# A nanobody on the methionine patch of HPr

The starting design is a nanobody that lays framework and loop residues across a methionine-rich helix on its target, an HPr family phosphocarrier protein from Acetobacteraceae. All structures and outcomes here are predicted by a model, and none has been measured.

Target: MSQDLFVRELRIVNRLGLHARAAAKLVTTAEGYEAETTVERAGNVVSALSIMGLMMLGAGEGETILVRSHGQQAREALEAVVALISDGFGERD

Starting design: QVQLQESGGGTVQPGGSLKLSCSAAPEFISRLTSMGWFRQAPGQEREFVAGIFLRSGSTYYADSVKGRFTISRDNAMNAVYLQMNSVKAEDTAVYYCAAEIRLSGSSPGGYQIYWGQGTQVTVSS

Modelled complex:
């Protein structure tokens, strides 16, 4: 275990899931912090900075992902990413 | 842009098979992280088809192609292949190879996606 590691399990709430636009927003959010953030689905772990990796997870509406952040700003990074995902990446449908 | 050489497109009858190939120049091998295929039909957005994490070999597929398409990599880890079996009319599209390269060793590091020129696949009877 690590004092700087923060973890949240989340459900995807937007209809299109982790498609290209959503993945780009996640990357932009995560890169604003001094932390390493990863996203895991079905045993596949990818960097939150990789748009292609995020899309390859195939996380759709209603599916569960695990978000982890480690580093100097890990708490802030995780909270920002959780807020983005919980808001459905700002998508109304 | 990074040169990605695609081949294998063409016309195929429904139920048939086709194999697409894509390679990246060898100088990028150490920084390539993943490669894959996207497709775009006229008037539609480009959609993910299949991808592979080059080092681990883990593969991922869009639901619409699972069980019909298989992605694989060559031993040098700079090329990927898409075996398309049991093709359907809805598989008609321009298929684009994509490669993602890690930009630097700094943490957190960035990534850059590069795209091929596209190869047409047409499924028609």
């Amino acid at each position: 275990m690590s004092q700087d590691l923060f973890v949240r399990e989340l459900r995807i709430v937007n209809r299109l899931g982790l498609h290209a636009r959503a993945a780009a927003k996640l990357v932009t959010t995560a890169e604003g912090y001094e932390a390493e953030t990863t996203v895991e689905r079905a045993g596949n772990v990818v960097s939150a900075l990789s748009i292609m990796g995020l899309m390859m997870l195939g996380a759709g509406e209603g599916e569960t992902i695990l978000v982890r952040s480690h580093g100097q700003q890990a708490r802030e990074a995780l909270e920002a990413v959780v807020a983005l995902i919980s808001d459905g990446f700002g998508e109304r449908d | 842009q990074v040169q990605l050489q695609e081949s294998g497109g063409g016309t195929v009858q429904p139920g048939g098979s086709l194999k697409l190939s894509c390679s990246a120049a060898p100088e990028f091998i150490s920084r390539l992280t993943s490669m894959g295929w996207f497709r775009q039909a006229p008037g539609q957005e480009r959609e993910f088809v299949a991808g592979i994490f080059l080092r681990s070999g883990s593969t991922y597929y869009a639901d619409s192609v699972k069980g019909r398409f298989t992605i694989s990599r060559d031993n040098a880890m700079n090329a990927v292949y898409l075996q398309m079996n049991s093709v359907k009319a809805e598989d008609t599209a321009v298929y684009y190879c994509a490669a993602e390269i890690r930009l630097s060793g700094s943490s957190p590091g960035g990534y850059q996606i590069y795209w091929g020129q596209g190869t047409q696949v047409t499924v028609s009877s």

Numbering is sequential along each chain, with no antibody scheme. The binder's framework residues Phe38 and Phe48 rest on target Met55 and Met56, respectively. In CDR2, Phe53 and Tyr60 also meet that Met56. In CDR3, Ala98 lies against target Met52, Ile113 against Ile51 and Met52, and Tyr111 across Ser47, Leu49 and Ser50. Binder Glu100 hydrogen-bonds to target Ser50 and the backbone of Met52.

Each round edits the best design so far and is compared with it.

## CDR2 at the end of the helix

Round 1, p.Phe53Tyr + p.Tyr60Arg + p.Ser107Asn, gives a predicted gain and is kept. In CDR2, Tyr53 stays on target Met56 but leaves Gly53. Arg60 still leans on Met56 and adds a hydrogen bond to its backbone, despite the like charge of target Arg41 nearby. Position 107, in CDR3, makes no lasting contact either way. The new bond may help, but the edits cannot be separated here.

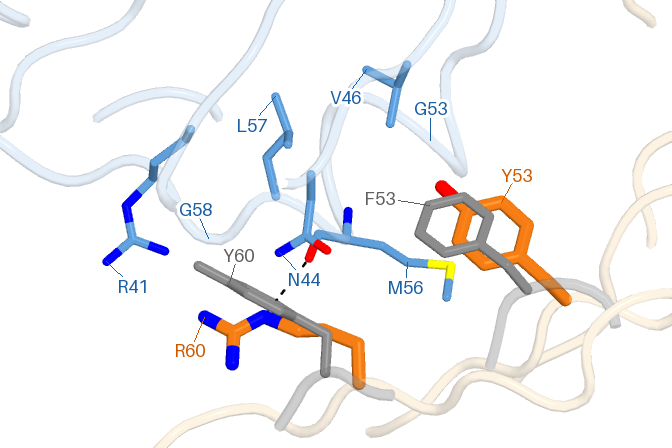
Edits p.Tyr60Arg + p.Phe53Tyr near target Arg41, Gly53 and Met56, with old side chains gray, new ones orange and target residues blue. Here and below, any dashes link polar atoms that lie close in one sampled model; only those that persist from model to model count as bonds in the text.

## CDR3 and neighbouring CDR2 sites

With round 2, p.Gly105Arg + p.Gly109Leu, the modelled interaction gets much stronger, and both CDR3 edits carry forward. Direct contacts do not explain this: position 105 stays off the target, and Leu109 only grazes target Leu49, as glycine did. Replacing glycines may stiffen the loop. Elsewhere, binder Glu45 reaches target Arg21 and Arg60 reaches target Gly58, while Phe48 leaves Met56.

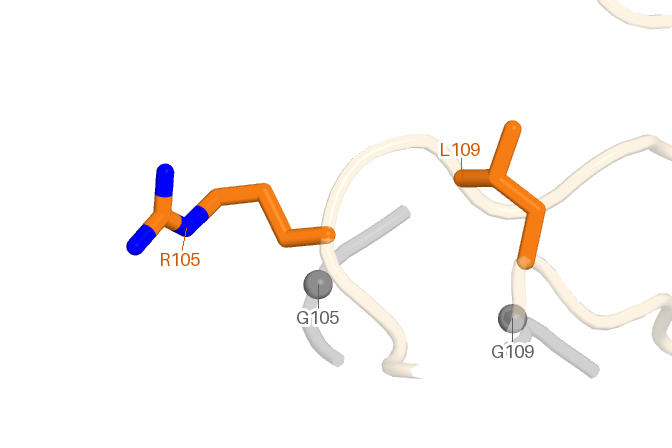
Edits p.Gly109Leu + p.Gly105Arg, with no target residue near enough to draw.

Round 3, p.Gly51Asp + p.Leu109Tyr, brings a large predicted loss and is dropped. Tyr109 now lies on target Ala35 and Glu36, but binder Pro108 loses that glutamate. In CDR2, Asp51 presses on target Met52, which glycine only brushed, and binder Ser34 loses its contact there. A carboxylate against a nonpolar side chain may be costly, though either edit could be responsible.

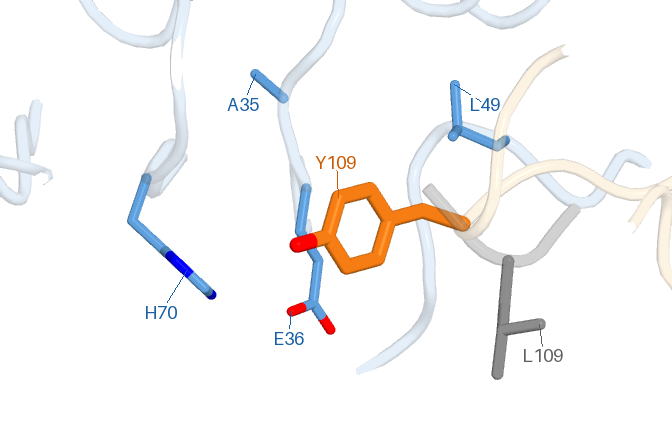
Edit p.Leu109Tyr beside target Ala35, Glu36 and Leu49.

Round 4, p.Leu103Arg, leaves the design less likely to bind, by the model, so leucine stays. Neither side chain at this CDR3 site has a steady target contact. Binder Tyr111 slips off target Ser47 and Arg60 off Gly58, although Phe48 regains Met56, suggesting an indirect effect through loop shape.

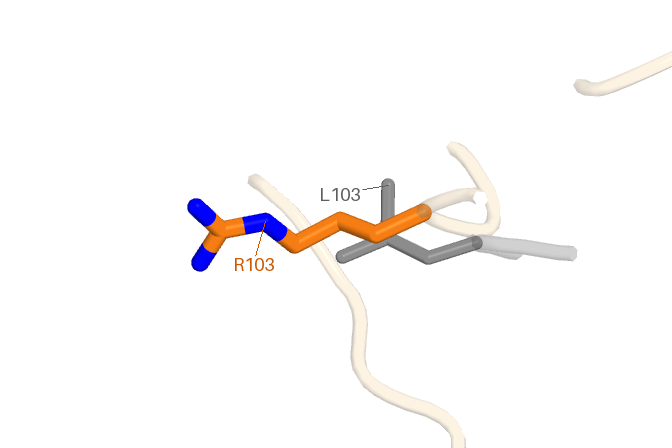
Edit p.Leu103Arg, with no target residue within drawing range.

In round 5, p.Ser58Leu + p.Ile113Leu, the modelled interaction gets much weaker, and the pair is discarded. CDR2 position 58 skims target Met56 before and after. Leu113 keeps target Met52 but loses Ile51, so the position of the side chain's branch may matter, though this edit is not tested alone.

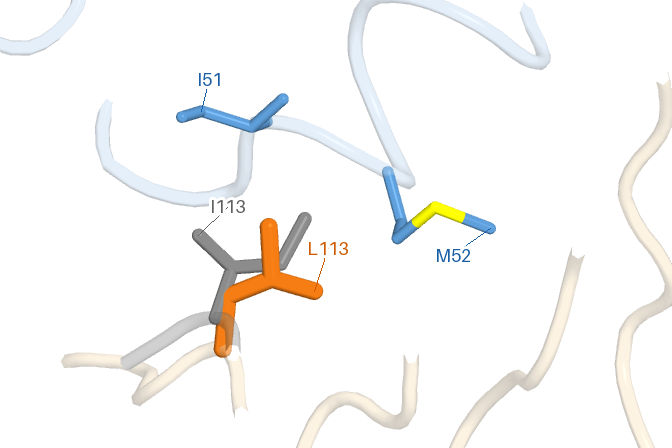
Edit p.Ile113Leu beside target Ile51 and Met52.

A large predicted loss follows round 6, p.Pro108Val, and proline is retained. This CDR3 proline rests on target Ala35, Glu36 and Leu49, whereas valine finds no stable contact. Binder Arg60 also loses target Gly58. Proline's ring restricts the backbone and probably holds the loop against the target.

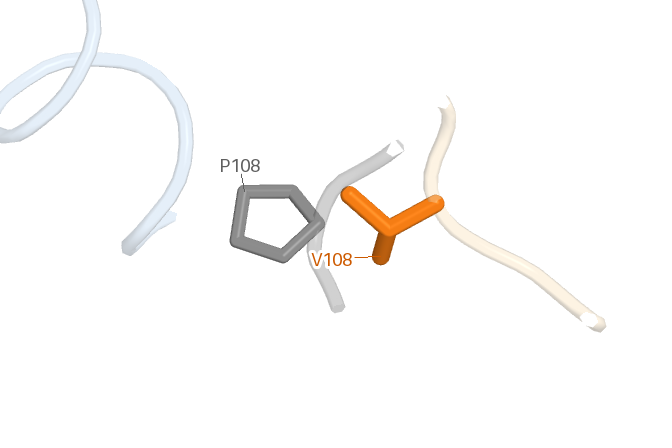
Edit p.Pro108Val, with the old binder laid onto the new pose and no target residue close enough to draw.

## Around the methionine patch

Round 7, p.Ser58Arg, makes the design more likely to bind, by the model, and yields the new best design so far. Like serine, this CDR2 arginine only brushes target Met56, so the contacts leave the gain unexplained.

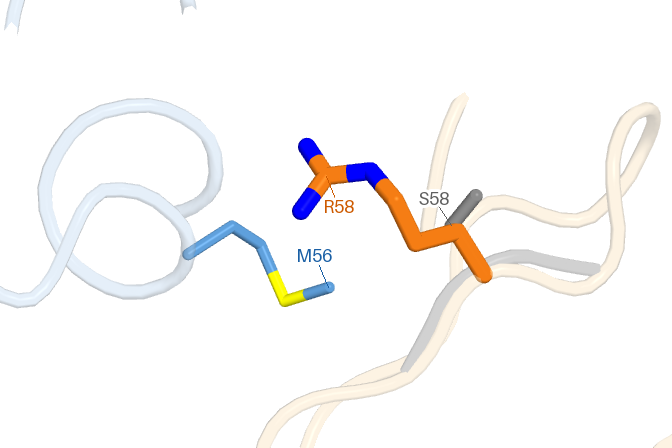
Edit p.Ser58Arg near target Met56.

Round 8, p.Ser34Trp + p.Leu109Arg, produces a large predicted loss and is set aside. Beforehand, Ser34 in CDR1 touches target Met52, and Leu109 has come to rest on target Glu36. Afterwards the model cannot place the binder reliably, so new contacts are unknown. Tryptophan may be too bulky here, but Arg109 could also contribute.

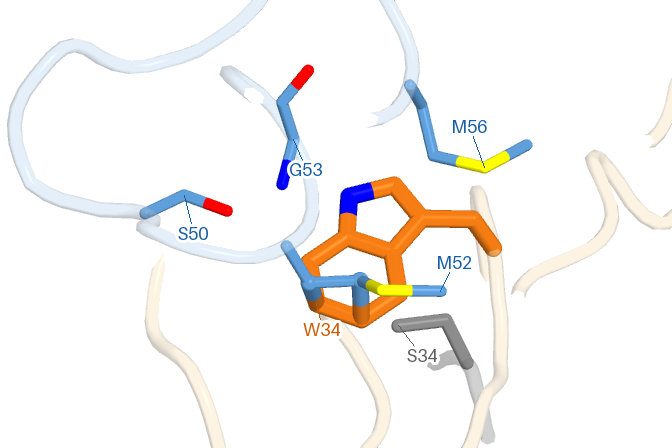
Edit p.Ser34Trp with target Ser50, Met52, Gly53 and Met56.

After round 9, p.Leu32Ala + p.Leu103Arg + p.Leu109Gly, the design is far less likely to bind, by the model, and none of the edits is kept. Positions 32, in CDR1, and 103 remain off the target. Gly109 gives up target Glu36 and only grazes Ser47 and Leu49. Binder Arg60 moves its hydrogen bond from the backbone of target Met55, its partner in the best design so far, to that of Met56, and comes near target Arg41. The earlier result for Arg103 alone suggests it shares the blame.

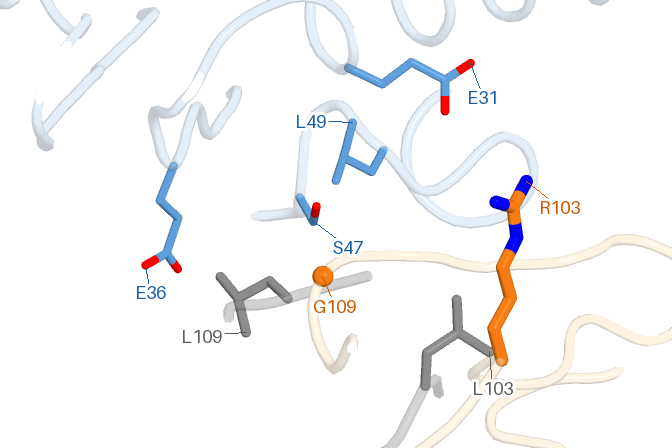
Edits p.Leu109Gly + p.Leu103Arg, with target Glu36, Ser47 and Leu49.

Round 10, p.Arg58Asn + p.Arg60Pro + p.Ile113Val, greatly weakens the modelled interaction and is not adopted. Asn58 gains a hydrogen bond to target Asn44. Pro60, which has no hydrogen-bond donor, keeps target Met56 but loses the Met55 bond and Gly58. The shorter Val113 misses target Ile51, and binder Glu45 parts from target Arg21. The new bond apparently cannot offset the other changes.

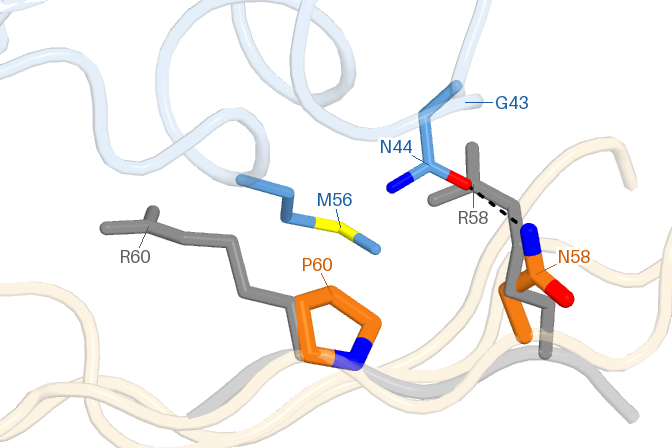
Edits p.Arg60Pro + p.Arg58Asn near target Asn44 and Met56, with the old binder laid onto the new pose.

For round 11, p.Gly51Val + p.Ile52Arg, the result is a large predicted loss, and both CDR2 edits are dropped. Val51 presses on target Met52 and Met56, which glycine scarcely reached, while Arg52 loses isoleucine's faint touch on Met56. Binder Ser34 leaves target Met52, Phe38 leaves Ala20, and Arg60 loses its Met55 bond. Added bulk at 51 may displace the helix, although Arg52 remains a possible cause.

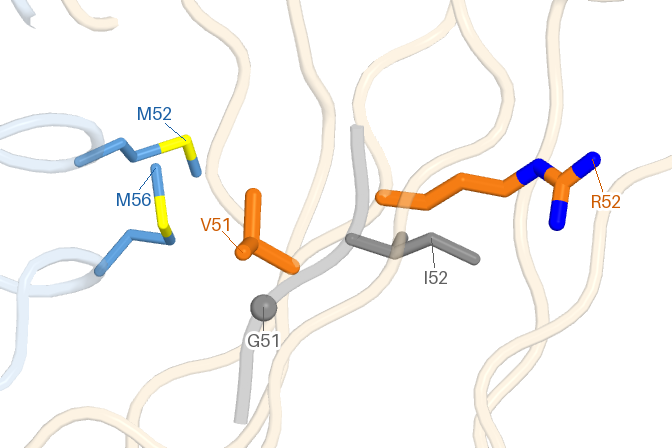
Edits p.Gly51Val + p.Ile52Arg near target Met52 and Met56.

Round 12, p.Ser34Val, makes the design much less likely to bind, by the model, so serine stays. Valine keeps target Met52 and adds Met56, which binder Phe48 also regains. Extra nonpolar contact evidently does not guarantee a better fit: the site may need serine's size or its hydroxyl.

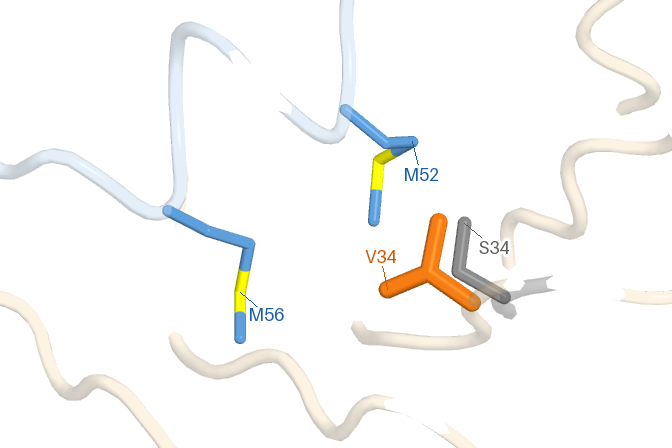
Edit p.Ser34Val against target Met52 and Met56.

The modelled interaction gets weaker in round 13, p.Arg60Tyr, and arginine is retained. The restored tyrosine covers target Met56 and Gly58 but lacks the bond to the Met55 backbone. This isolated edit supports Arg60's value, probably because its flexible side chain can both lie on methionine and donate to a backbone carbonyl.

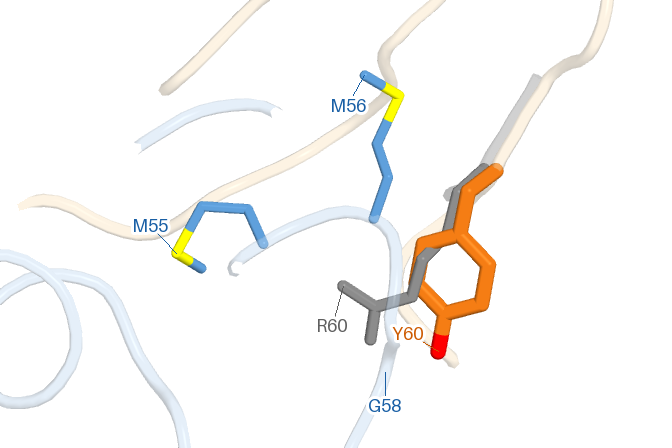
Edit p.Arg60Tyr with target Met55, Met56 and Gly58.

Round 14, p.Ser34Gly + p.Arg58Phe, ends in a large predicted loss and is discarded. Gly34 has only a faint contact with target Met52, while Phe58 spreads over target Asn44, Val46 and Met56. Binder Phe38 loses target Ala20 and Met52, and Arg60 loses its Met55 bond and nears target Arg41. Either edit may pull the binder out of register.

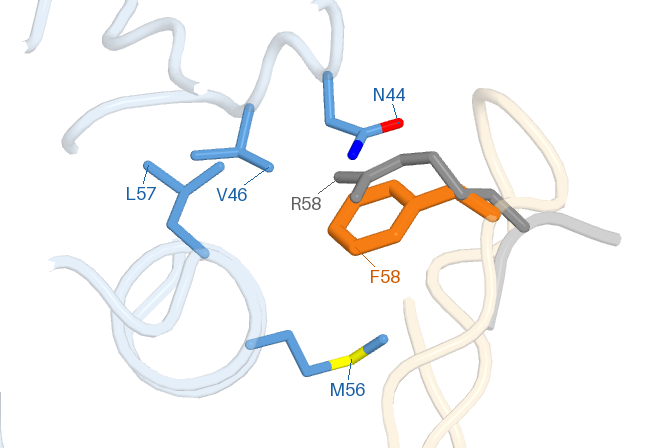
Edit p.Arg58Phe among target Asn44, Val46 and Met56, with the old binder laid onto the new pose.

## CDR3 along target Ser47 to Met52

Round 15, p.Leu109Gly + p.Tyr111Phe, leaves the modelled interaction essentially unchanged, and the best design so far stands. Gly109 loses target Glu36 and just skims Leu49, while Phe111 covers target Ser47, Leu49 and Ser50 as tyrosine does. Unless the edits offset each other, both the leucine side chain and the tyrosine hydroxyl appear dispensable.

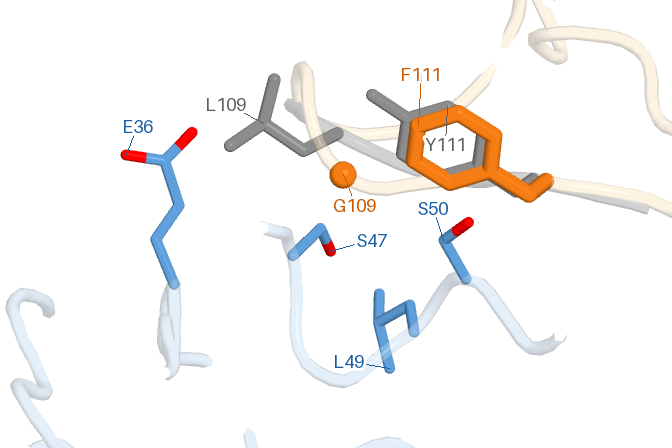
Edits p.Tyr111Phe + p.Leu109Gly with target Glu36, Ser47, Leu49 and Ser50.

In round 16, p.Tyr111Ser, the modelled interaction gets far weaker, so tyrosine stays. Serine hydrogen-bonds to the backbone of target Leu49 but gives up the ring's coverage of Ser47, Leu49 and Ser50. Together with the phenylalanine result, this points to the broad aromatic face as the useful feature.

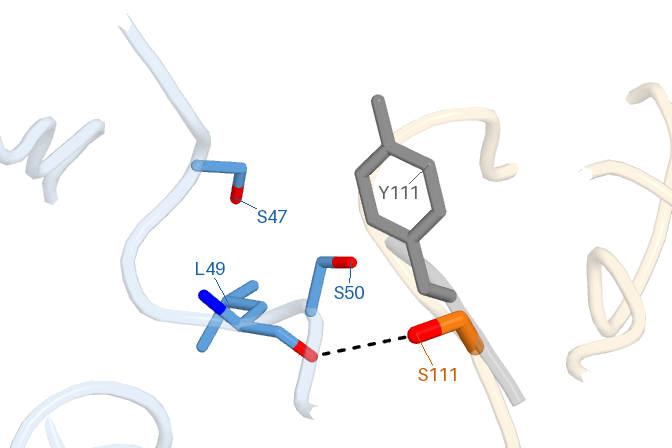
Edit p.Tyr111Ser beside target Ser47, Leu49 and Ser50.

Round 17, p.Gly51Ser + p.Ile113Val, gives a large predicted loss and is not kept. Beforehand, binder Gly51 lightly touches target Met52 and Met56, and Ile113 sits on target Ile51 and Met52. The edited binder has no dependable placement, so its contacts cannot explain the loss or single out either edit.

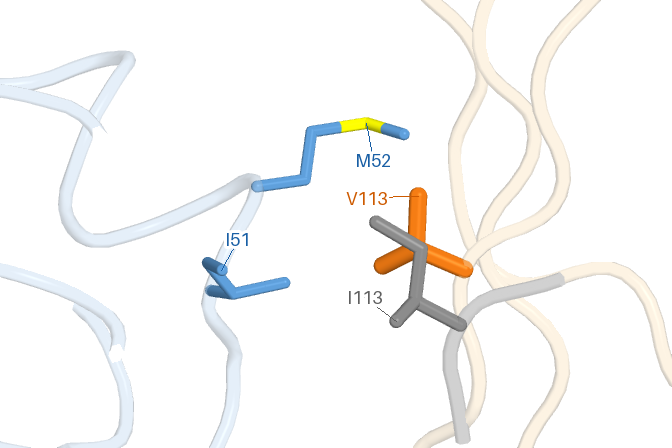
Edit p.Ile113Val with target Ile51 and Met52.

## The interface as a whole

The best design overall comes from round 7 and carries p.Phe53Tyr + p.Ser58Arg + p.Tyr60Arg + p.Gly105Arg + p.Ser107Asn + p.Gly109Leu. By the model, it is far more likely to bind than the start, and its interface is predicted with confidence.

Final design: QVQLQESGGGTVQPGGSLKLSCSAAPEFISRLTSMGWFRQAPGQEREFVAGIYLRSGRTRYADSVKGRFTISRDNAMNAVYLQMNSVKAEDTAVYYCAAEIRLSRSNPLGYQIYWGQGTQVTVSS

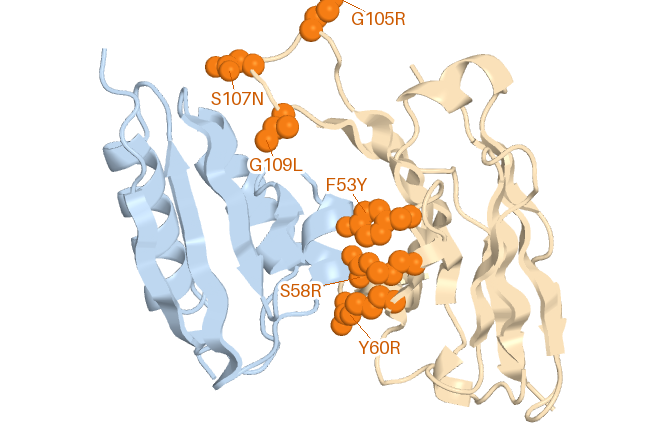
The whole final complex, with the target pale blue, the binder pale orange and side chains that differ from the start as orange spheres.

The predictions favor nonpolar cover for the target's Met52, Met55 and Met56, supplied by binder Phe38, Phe48, Tyr53 and Ile113. Polar contacts frame this patch: binder Glu100 bonds to target Ser50 and the Ile51 and Met52 backbone, and Glu45 forms a salt bridge with target Arg21. The two phenylalanines and two glutamates are never edited, so their importance is inferred from contacts.

Single edits support binder Arg60 at the end of the helix, an aromatic ring at 111, Ser34 beside target Met52 and Pro108 in CDR3. They also support Arg58 and Leu103, for less clear reasons. Gly51 and Ile113 look worth preserving, although they change only in combinations. The predictions argue against crowding the methionines from binder positions 34 and 51, placing arginine at 103, or trading the ring at 111 for a small polar side chain.